# A nanobody against a DUF5335 family protein

A proline set between glycines in a loop is the most distinctive residue of this site on a DUF5335 family protein from Blastocatellia. Nearby are a short stretch of strand and a helix carrying both hydrophobic and charged side chains.

Target sequence: MTQKIQKADWADFFNRISQDFLDWETSVQVLGHDSGAQMLSEGLPFNGMTYDNKHGHNSMELNVGFGTDNHQTHNIDEPQEVAFEPNGRGPGGTLDIEDRSGNKTLVSFLHPMPMLVEYVKSEILTIG

Starting nanobody (VHH): EVQLVESGGGLVQAGGSLRLSCVASGINVDLYLMAWYRQPPGNERDWVATIWDEIIDYADSVKGRFTVSRDNAKNTLYLQMNSLEPEDTATYYCWDSRNNIWGQGTLVTVSS

Predicted complex (target, then binder):
């Protein structure tokens, strides 16, 4: 079920994530080695994610929120492992990124904002 | 104009097999997250399976019995359904997550 993403594929993988989960309702949580779980954001639309490995850099940038309003940028320095765990209950899943310190950033893609939830209920009632 | 057209539904006895097709136009089936859903009679639409790039996921109720695949040359998504049970009776829909587009559905009836 859980899919480890090879480092050689990270750039392409995050391009696909950024394309395919754009505007999905997203939660971001950090599981600290010493500090336990902390929710960084919840219920914000996904804007994209990039991996920068040029010029000696090793970092990832995650963007969530509304473009003119309530926007957040989360940085992950020295990512070591990337895994994706499909939801098993729907089309979404959780991206699990572990950094060199053993901290995990969990990015959960829940569903497209907010039209899928409202639209699916409406379409079920009207599909003849 | 994005359009999804499901086909391949029908009446089948328990233990049987069917292959559903979802022919897409206006998008390429390999570019976006695509999914199969089903709506049992008188019930809500349930998620069945997702294909996204090389990652495929299944609902527990169909895992091991159903297989999603695609043929990019025919721009078609498939759902191979084996070991069918009466509880699999439903109208099956494919879904394009990017454009939030559904097909018209294809009815599968599994008799005991």
């Amino acid at each position: 079920m859980t899919q480890k993403i090879q480092k050689a594929d990270w750039a392409d993988f995050f391009n696909r994530i950024s394309q395919d989960f754009l505007d999905w309702e997203t939660s971001v949580q950090v599981l600290g080695h010493d500090s336990g779980a902390q929710m960084l954001s919840e219920g914000l639309p996904f804007n994209g994610m990039t991996y920068d490995n040029k010029h000696g850099h090793n970092s990832m940038e995650l963007n969530v929120g509304f473009g003119t309003d309530n926007h957040q940028t989360h940085n992950i320095d020295e990512p070591q492992e990337v895994a994706f765990e499909p939801n098993g209950r729907g089309p979404g899943g959780t991206l699990d990124i572990e950094d060199r310190s053993g901290n995990k950033t969990l990015v959960s893609f829940l569903h497209p904002m907010p039209m899928l939830v409202e639209y699916v209920k409406s379409e079920i009632l009207t599909i003849g | 104009e994005v359009q999804l057209v499901e086909s391949g539904g029908g009446l089948v006895q328990a233990g049987g097999s069917l292959r559903l097709s979802c022919v897409a136009s206006g998008i390429n089936v390999d570019l976006y997250l695509m999914a199969w859903y089903r709506q049992p009679p008188g019930n809500e639409r349930d998620w069945v399976a997702t294909i996204w790039d090389e990652i495929i996921d299944y609902a527990d109720s169909v895992k091991g019995r159903f297989t999603v695949s695609r043929d990019n040359a025919k721009n078609t998504l498939y759902l191979q359904m084996n070991s069918l049970e009466p509880e699999d009776t439903a109208t099956y829909y494919c879904w394009d997550s990017r454009n939030n587009i559904w097909g018209q559905g294809t009815l599968v009836t599994v008799s005991s």

Structures and outcomes here all come from computation, and none is measured. Numbering is sequential along each chain rather than by an antibody scheme. Each step edits the parent, meaning the best design so far.

## CDR1 and CDR3 beside the helix

Step 1. Introduced into the starting design, leucine 31 to glutamine and tyrosine 32 to histidine produce a predicted gain in binding. In CDR1, Leu31's backbone hydrogen bond to the target's Arg16 disappears, and both new residues only graze Arg16 and Asp20. The benefit may be indirect, since the binder's Leu33 now packs against the target's Asp20 and its Arg98 against Gln19. Both edits carry forward.

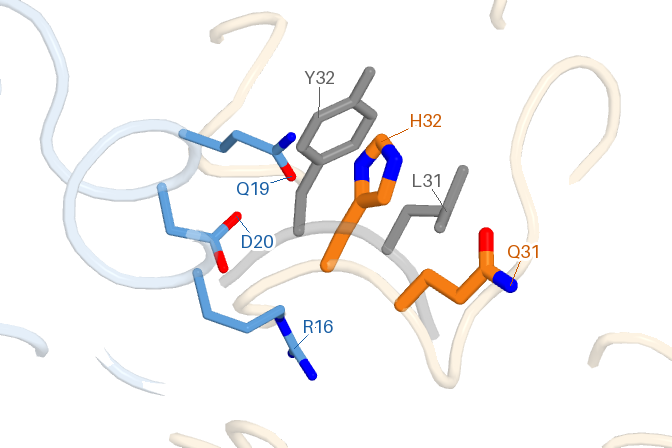
Leucine 31 to glutamine and tyrosine 32 to histidine near Arg16, Gln19 and Asp20, with old side chains gray, new ones orange and target residues blue. Each close-up shows one of several predicted models, with close polar atoms joined by dashes; only those that persist from model to model count as bonds in the text.

Step 2. Computed for serine 97 to aspartate with arginine 98 to lysine, in CDR3: weaker binding. Position 97 trades a hydrogen bond to the target's Asp20 backbone for packing and a hydrogen bond with Trp24. Arg98 forms a salt bridge with Asp20 and a hydrogen bond with Gln19, whereas Lys98 finds no stable partner. Positive charge alone seems insufficient, though either edit could be responsible. The parent stays.

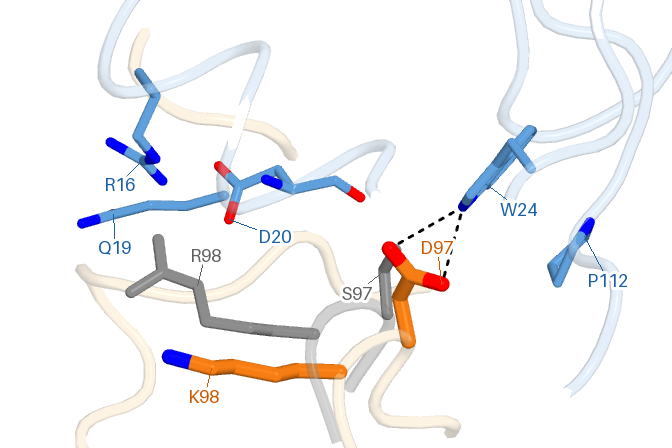
Serine 97 to aspartate and arginine 98 to lysine near the target's Gln19, Asp20 and Trp24.

## The helix face and its flanks

Step 3. The modelled interaction between the target and the tryptophan 52 to histidine variant suffers greatly. In CDR2, Trp52 lies against the target's Phe13, Arg16, Ile17, Phe21 and Phe84 and hydrogen bonds to Asp20. The variant has no reliable placement, but a smaller, more polar ring probably cannot cover this hydrophobic patch. Trp52 is kept.

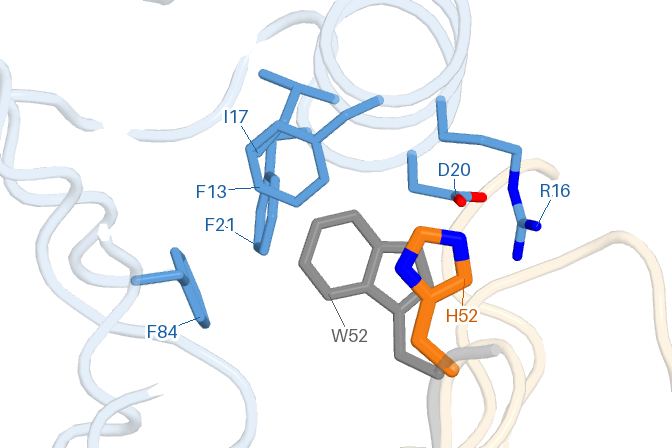
Tryptophan 52 to histidine, laid onto the parent's pose, near the target's Phe13, Ile17, Phe21 and Phe84.

Step 4. Substituting histidine 32 to lysine and leucine 33 to arginine sharply reduces predicted affinity. His32 has little contact to lose, while Leu33 packs against the target's Asp20 and Phe21 and bonds to Asp20 through its backbone. The new arrangement is uncertain, though two added positive charges may sit poorly near the target's Arg16 and Phe21. Neither edit is retained.

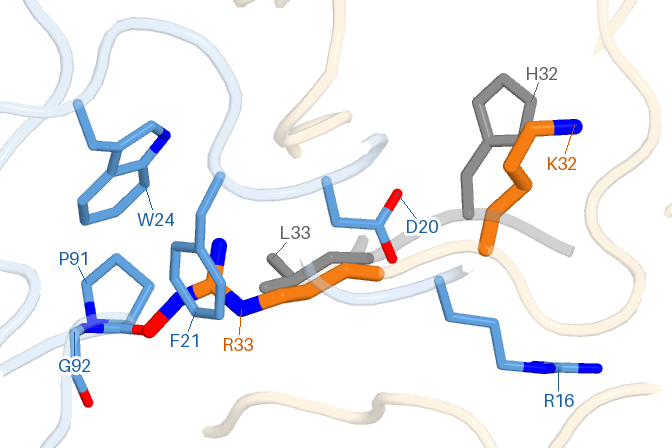
Histidine 32 to lysine and leucine 33 to arginine near the target's Arg16, Asp20 and Phe21.

Step 5. Asparagine 28 to leucine and serine 97 to proline on the binder: predicted binding up against the parent. Position 28, in CDR1, has no lasting target contact before or after. Pro97 gives up serine's bond to the target's Asp20 and just brushes Trp24, and the binder's Trp95 loses its packing on Pro91. These contacts do not explain the gain, although proline might stiffen CDR3. Both edits join the parent.

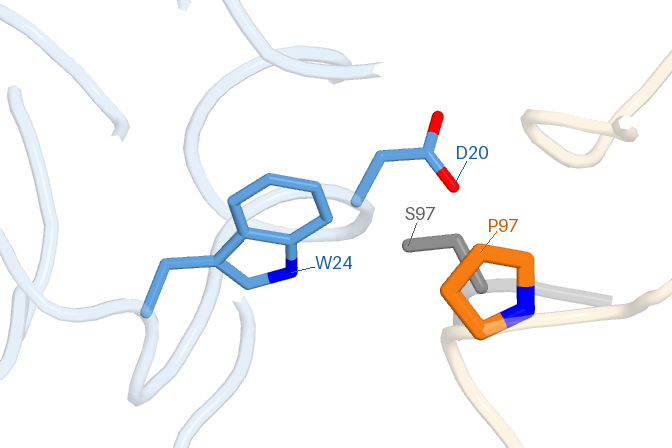
Serine 97 to proline near the target's Asp20 and Trp24.

Step 6. Arginine 98 to methionine with asparagine 100 to histidine, compared with the parent, is predicted to reduce affinity greatly. The variant cannot be placed with confidence. Asn100 in CDR3 has no steady partner, so suspicion falls on position 98, where methionine cannot form the salt bridge to the target's Asp20. The pair is dropped.

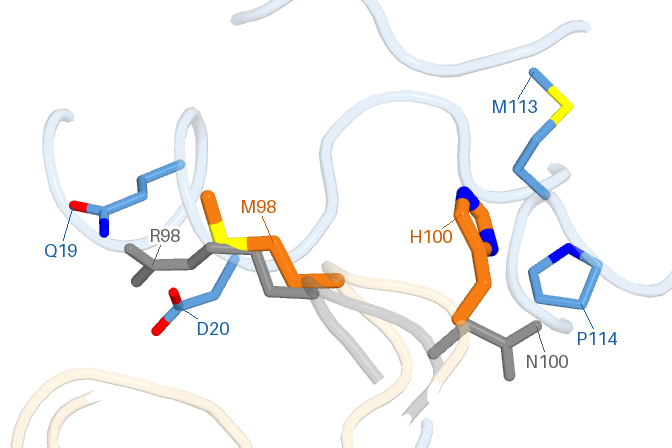
Arginine 98 to methionine and asparagine 100 to histidine near the target's Gln19, Asp20 and Pro114.

## The strand and glycine-rich loop

Step 7. Introduced into the parent, aspartate 57 to leucine produces a large predicted loss in binding. Asp57 in CDR2 rests on the target's Pro86 and hydrogen bonds to the Gly88 backbone. No dependable pose emerges for the variant, but a leucine side chain cannot make that bond, which may anchor the loop. Asp57 stays.

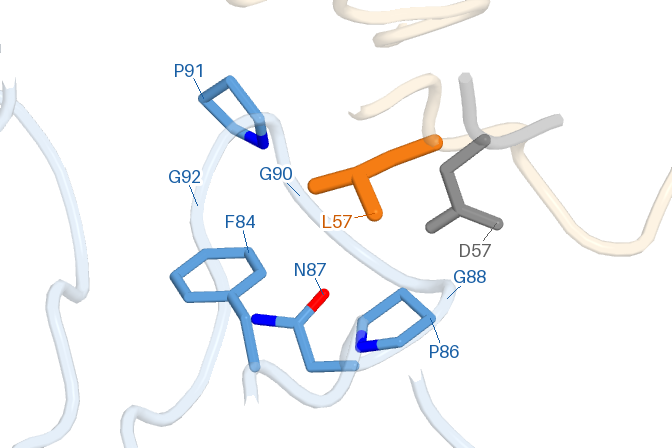
Aspartate 57 to leucine near the target's Pro86, Asn87 and Gly88.

Step 8. Computed for leucine 33 to tyrosine with threonine 50 to proline: much weaker binding. The binder's Leu33 meets the target's Phe21, and Thr50 in CDR2 meets Pro91. The variant's contacts are unresolved. Tyrosine may be too bulky, or proline may distort the binder's strand, and neither edit is kept.

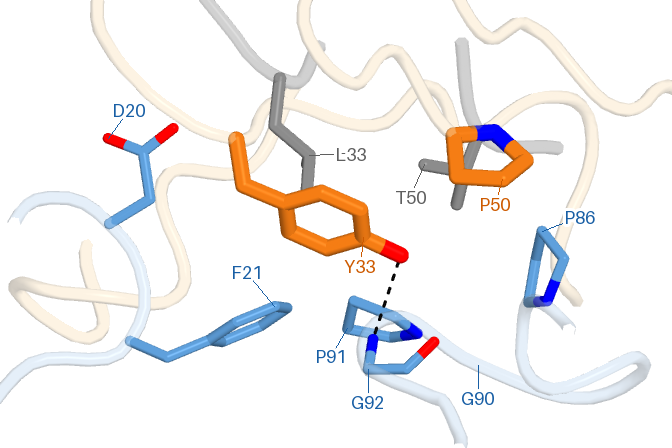
Leucine 33 to tyrosine and threonine 50 to proline near the target's Asp20, Phe21 and Pro91.

Step 9. The predicted interaction between the target and the variant with threonine 50 to serine and arginine 98 to tyrosine suffers. Ser50 still touches the target's Pro91, and Tyr98 still packs on Gln19, but the salt bridge to Asp20 is gone. That loss plausibly outweighs new packing by the binder's Leu33 on Trp24 and Ile55 on Pro86. The parent is unchanged.

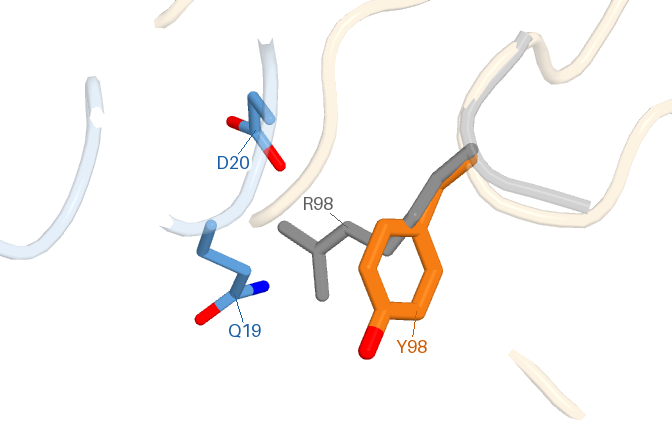
Arginine 98 to tyrosine near the target's Gln19 and Asp20.

Step 10. The isoleucine 55 to aspartate substitution strongly reduces predicted affinity. Ile55 in CDR2 packs against the target's Gln3 and Phe84. The variant's position is uncertain, but a carboxylate is likely a poor partner for that aromatic ring, and it adds charge near the binder's own Asp53 and Asp57. Ile55 remains.

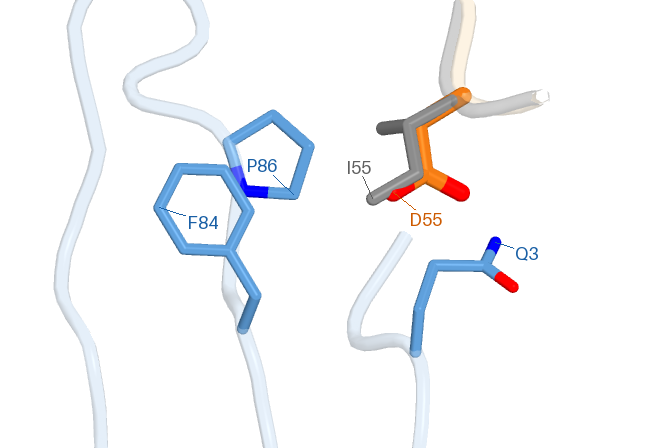
Isoleucine 55 to aspartate, laid onto the parent's pose, near the target's Gln3, Phe84 and Pro86.

Step 11. Leucine 33 to glutamine and aspartate 57 to serine on the binder: computed binding far down against the parent. Gln33 leaves the target's Asp20, packs on Phe21, Trp24 and Pro91, and bonds to the Gly92 backbone. Ser57 loses the Gly88 bond and only skims Pro86 and Asn87. The binder's Tyr37, Ile55 and Trp95 gain packing, apparently too little to replace the two lost bonds. Both edits are discarded.

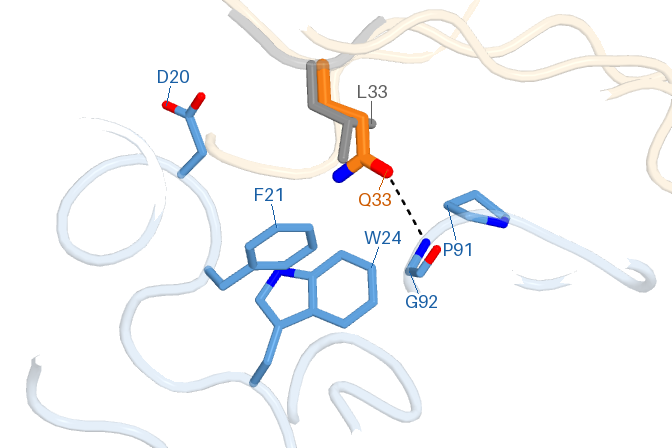
Leucine 33 to glutamine near the target's Asp20, Phe21, Trp24 and Pro91.

Step 12. Aspartate 30 to glutamate with aspartate 57 to glutamate, compared with the parent, is predicted to reduce affinity substantially. Position 30 in CDR1 grazes the target's Arg16 either way. Glu57 keeps the charge and the Pro86 contact but bonds to the backbone of Met1 instead of Gly88, suggesting that length matters here. The binder's Tyr37 and Trp95 gain contact with Pro91, yet the parent stands.

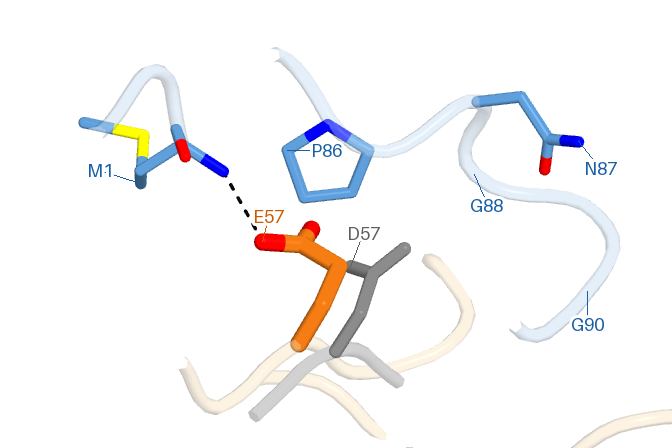
Aspartate 57 to glutamate near the target's Met1, Pro86 and Gly88.

## Around the central patch

Step 13. Introduced into the parent, asparagine 100 to methionine produces essentially no net change in predicted binding. Met100 reaches the target's Pro112, where asparagine makes no steady contact. The binder's Arg98 gains a hydrogen bond to Gln19, while Trp52 loses packing on Asp20. These shifts may cancel, and the edit is not adopted.

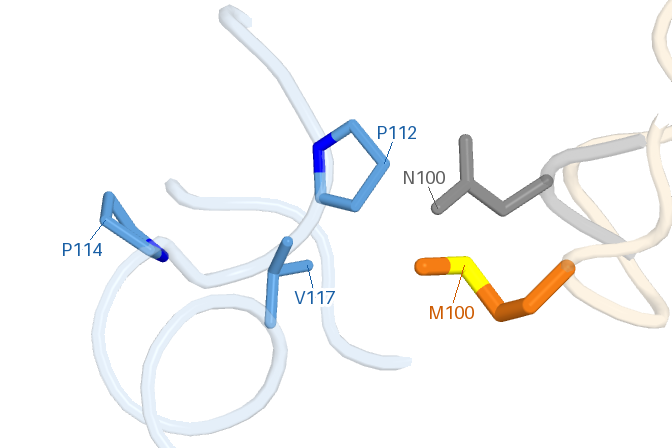
Asparagine 100 to methionine near the target's Pro112, Pro114 and Val117.

Step 14. Computed for aspartate 53 to isoleucine, in CDR2: tighter binding. Asp53 forms a salt bridge with the target's Arg16, whereas Ile53 packs against both Arg16 and Phe13. Extending the hydrophobic contact beside the binder's Trp52 appears to be worth more than this ion pair, which must compete with water. The edit carries forward.

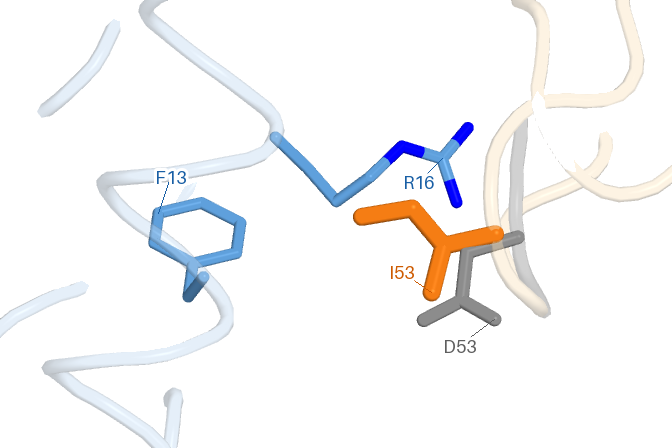
Aspartate 53 to isoleucine near the target's Phe13 and Arg16.

Step 15. The modelled interaction between the target and the variant with leucine 33 to glycine and threonine 50 to glutamine suffers badly. No trustworthy pose is found. Glycine removes the side chain that meets the target's Phe21, and glutamine may crowd Pro91, but their effects cannot be separated. The parent is retained.

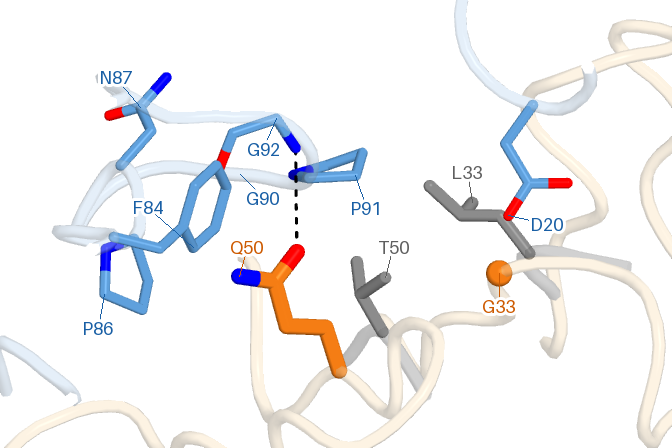
Leucine 33 to glycine and threonine 50 to glutamine near the target's Asp20, Gly90 and Pro91.

Step 16. Substituting aspartate 57 to alanine and arginine 98 to leucine greatly reduces predicted affinity. Ala57 keeps the target's Pro86 but loses the Gly88 bond. Leu98 leaves Gln19 and Asp20 and only brushes Val120, and the binder's Leu33 also loses its hold on Asp20. Polar anchors on both sides of the interface are gone, which probably explains the drop. Neither edit is kept.

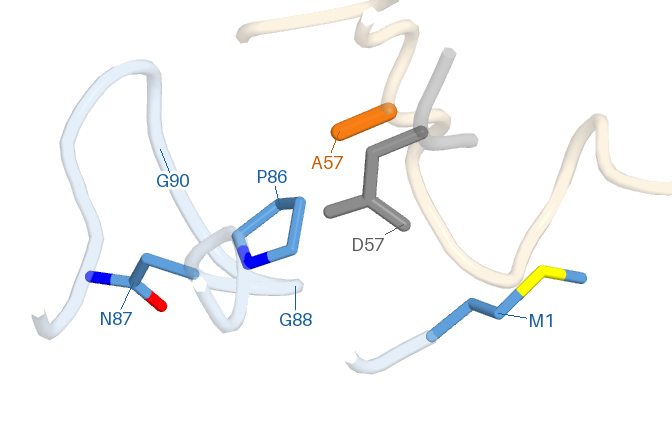
Aspartate 57 to alanine near the target's Pro86, Asn87 and Gly88.

## The whole interface

The best design comes from step 14 and carries Leu28, Gln31, His32, Ile53 and Pro97. It is predicted to bind far better than the start, with a confidently modelled interface.

Final sequence: EVQLVESGGGLVQAGGSLRLSCVASGILVDQHLMAWYRQPPGNERDWVATIWIEIIDYADSVKGRFTVSRDNAKNTLYLQMNSLEPEDTATYYCWDPRNNIWGQGTLVTVSS

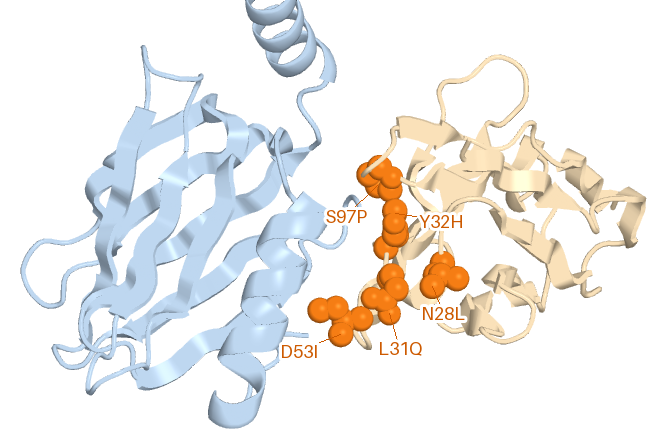
The final complex, with the target pale blue, the binder pale orange and side chains that differ from the start as orange spheres.

The predictions favor hydrophobic cover for the target's Phe13, Ile17, Phe21 and Phe84: on the binder, a large aromatic at 52, aliphatic side chains at 53 and 55, and leucine at 33. The binder's Trp47 and Thr50 meet the Pro91 loop and Trp95 meets Pro112, though neither tryptophan is tested.

They also favor two polar anchors, the binder's short Asp57 for the Gly88 backbone and its Arg98 for Asp20. The evidence is firmer for Asp57, because positions 33, 50 and 98 change only in paired edits. The modelled results argue against shrinking Trp52, putting negative charge at 55, or replacing either anchor, even with a residue of the same charge.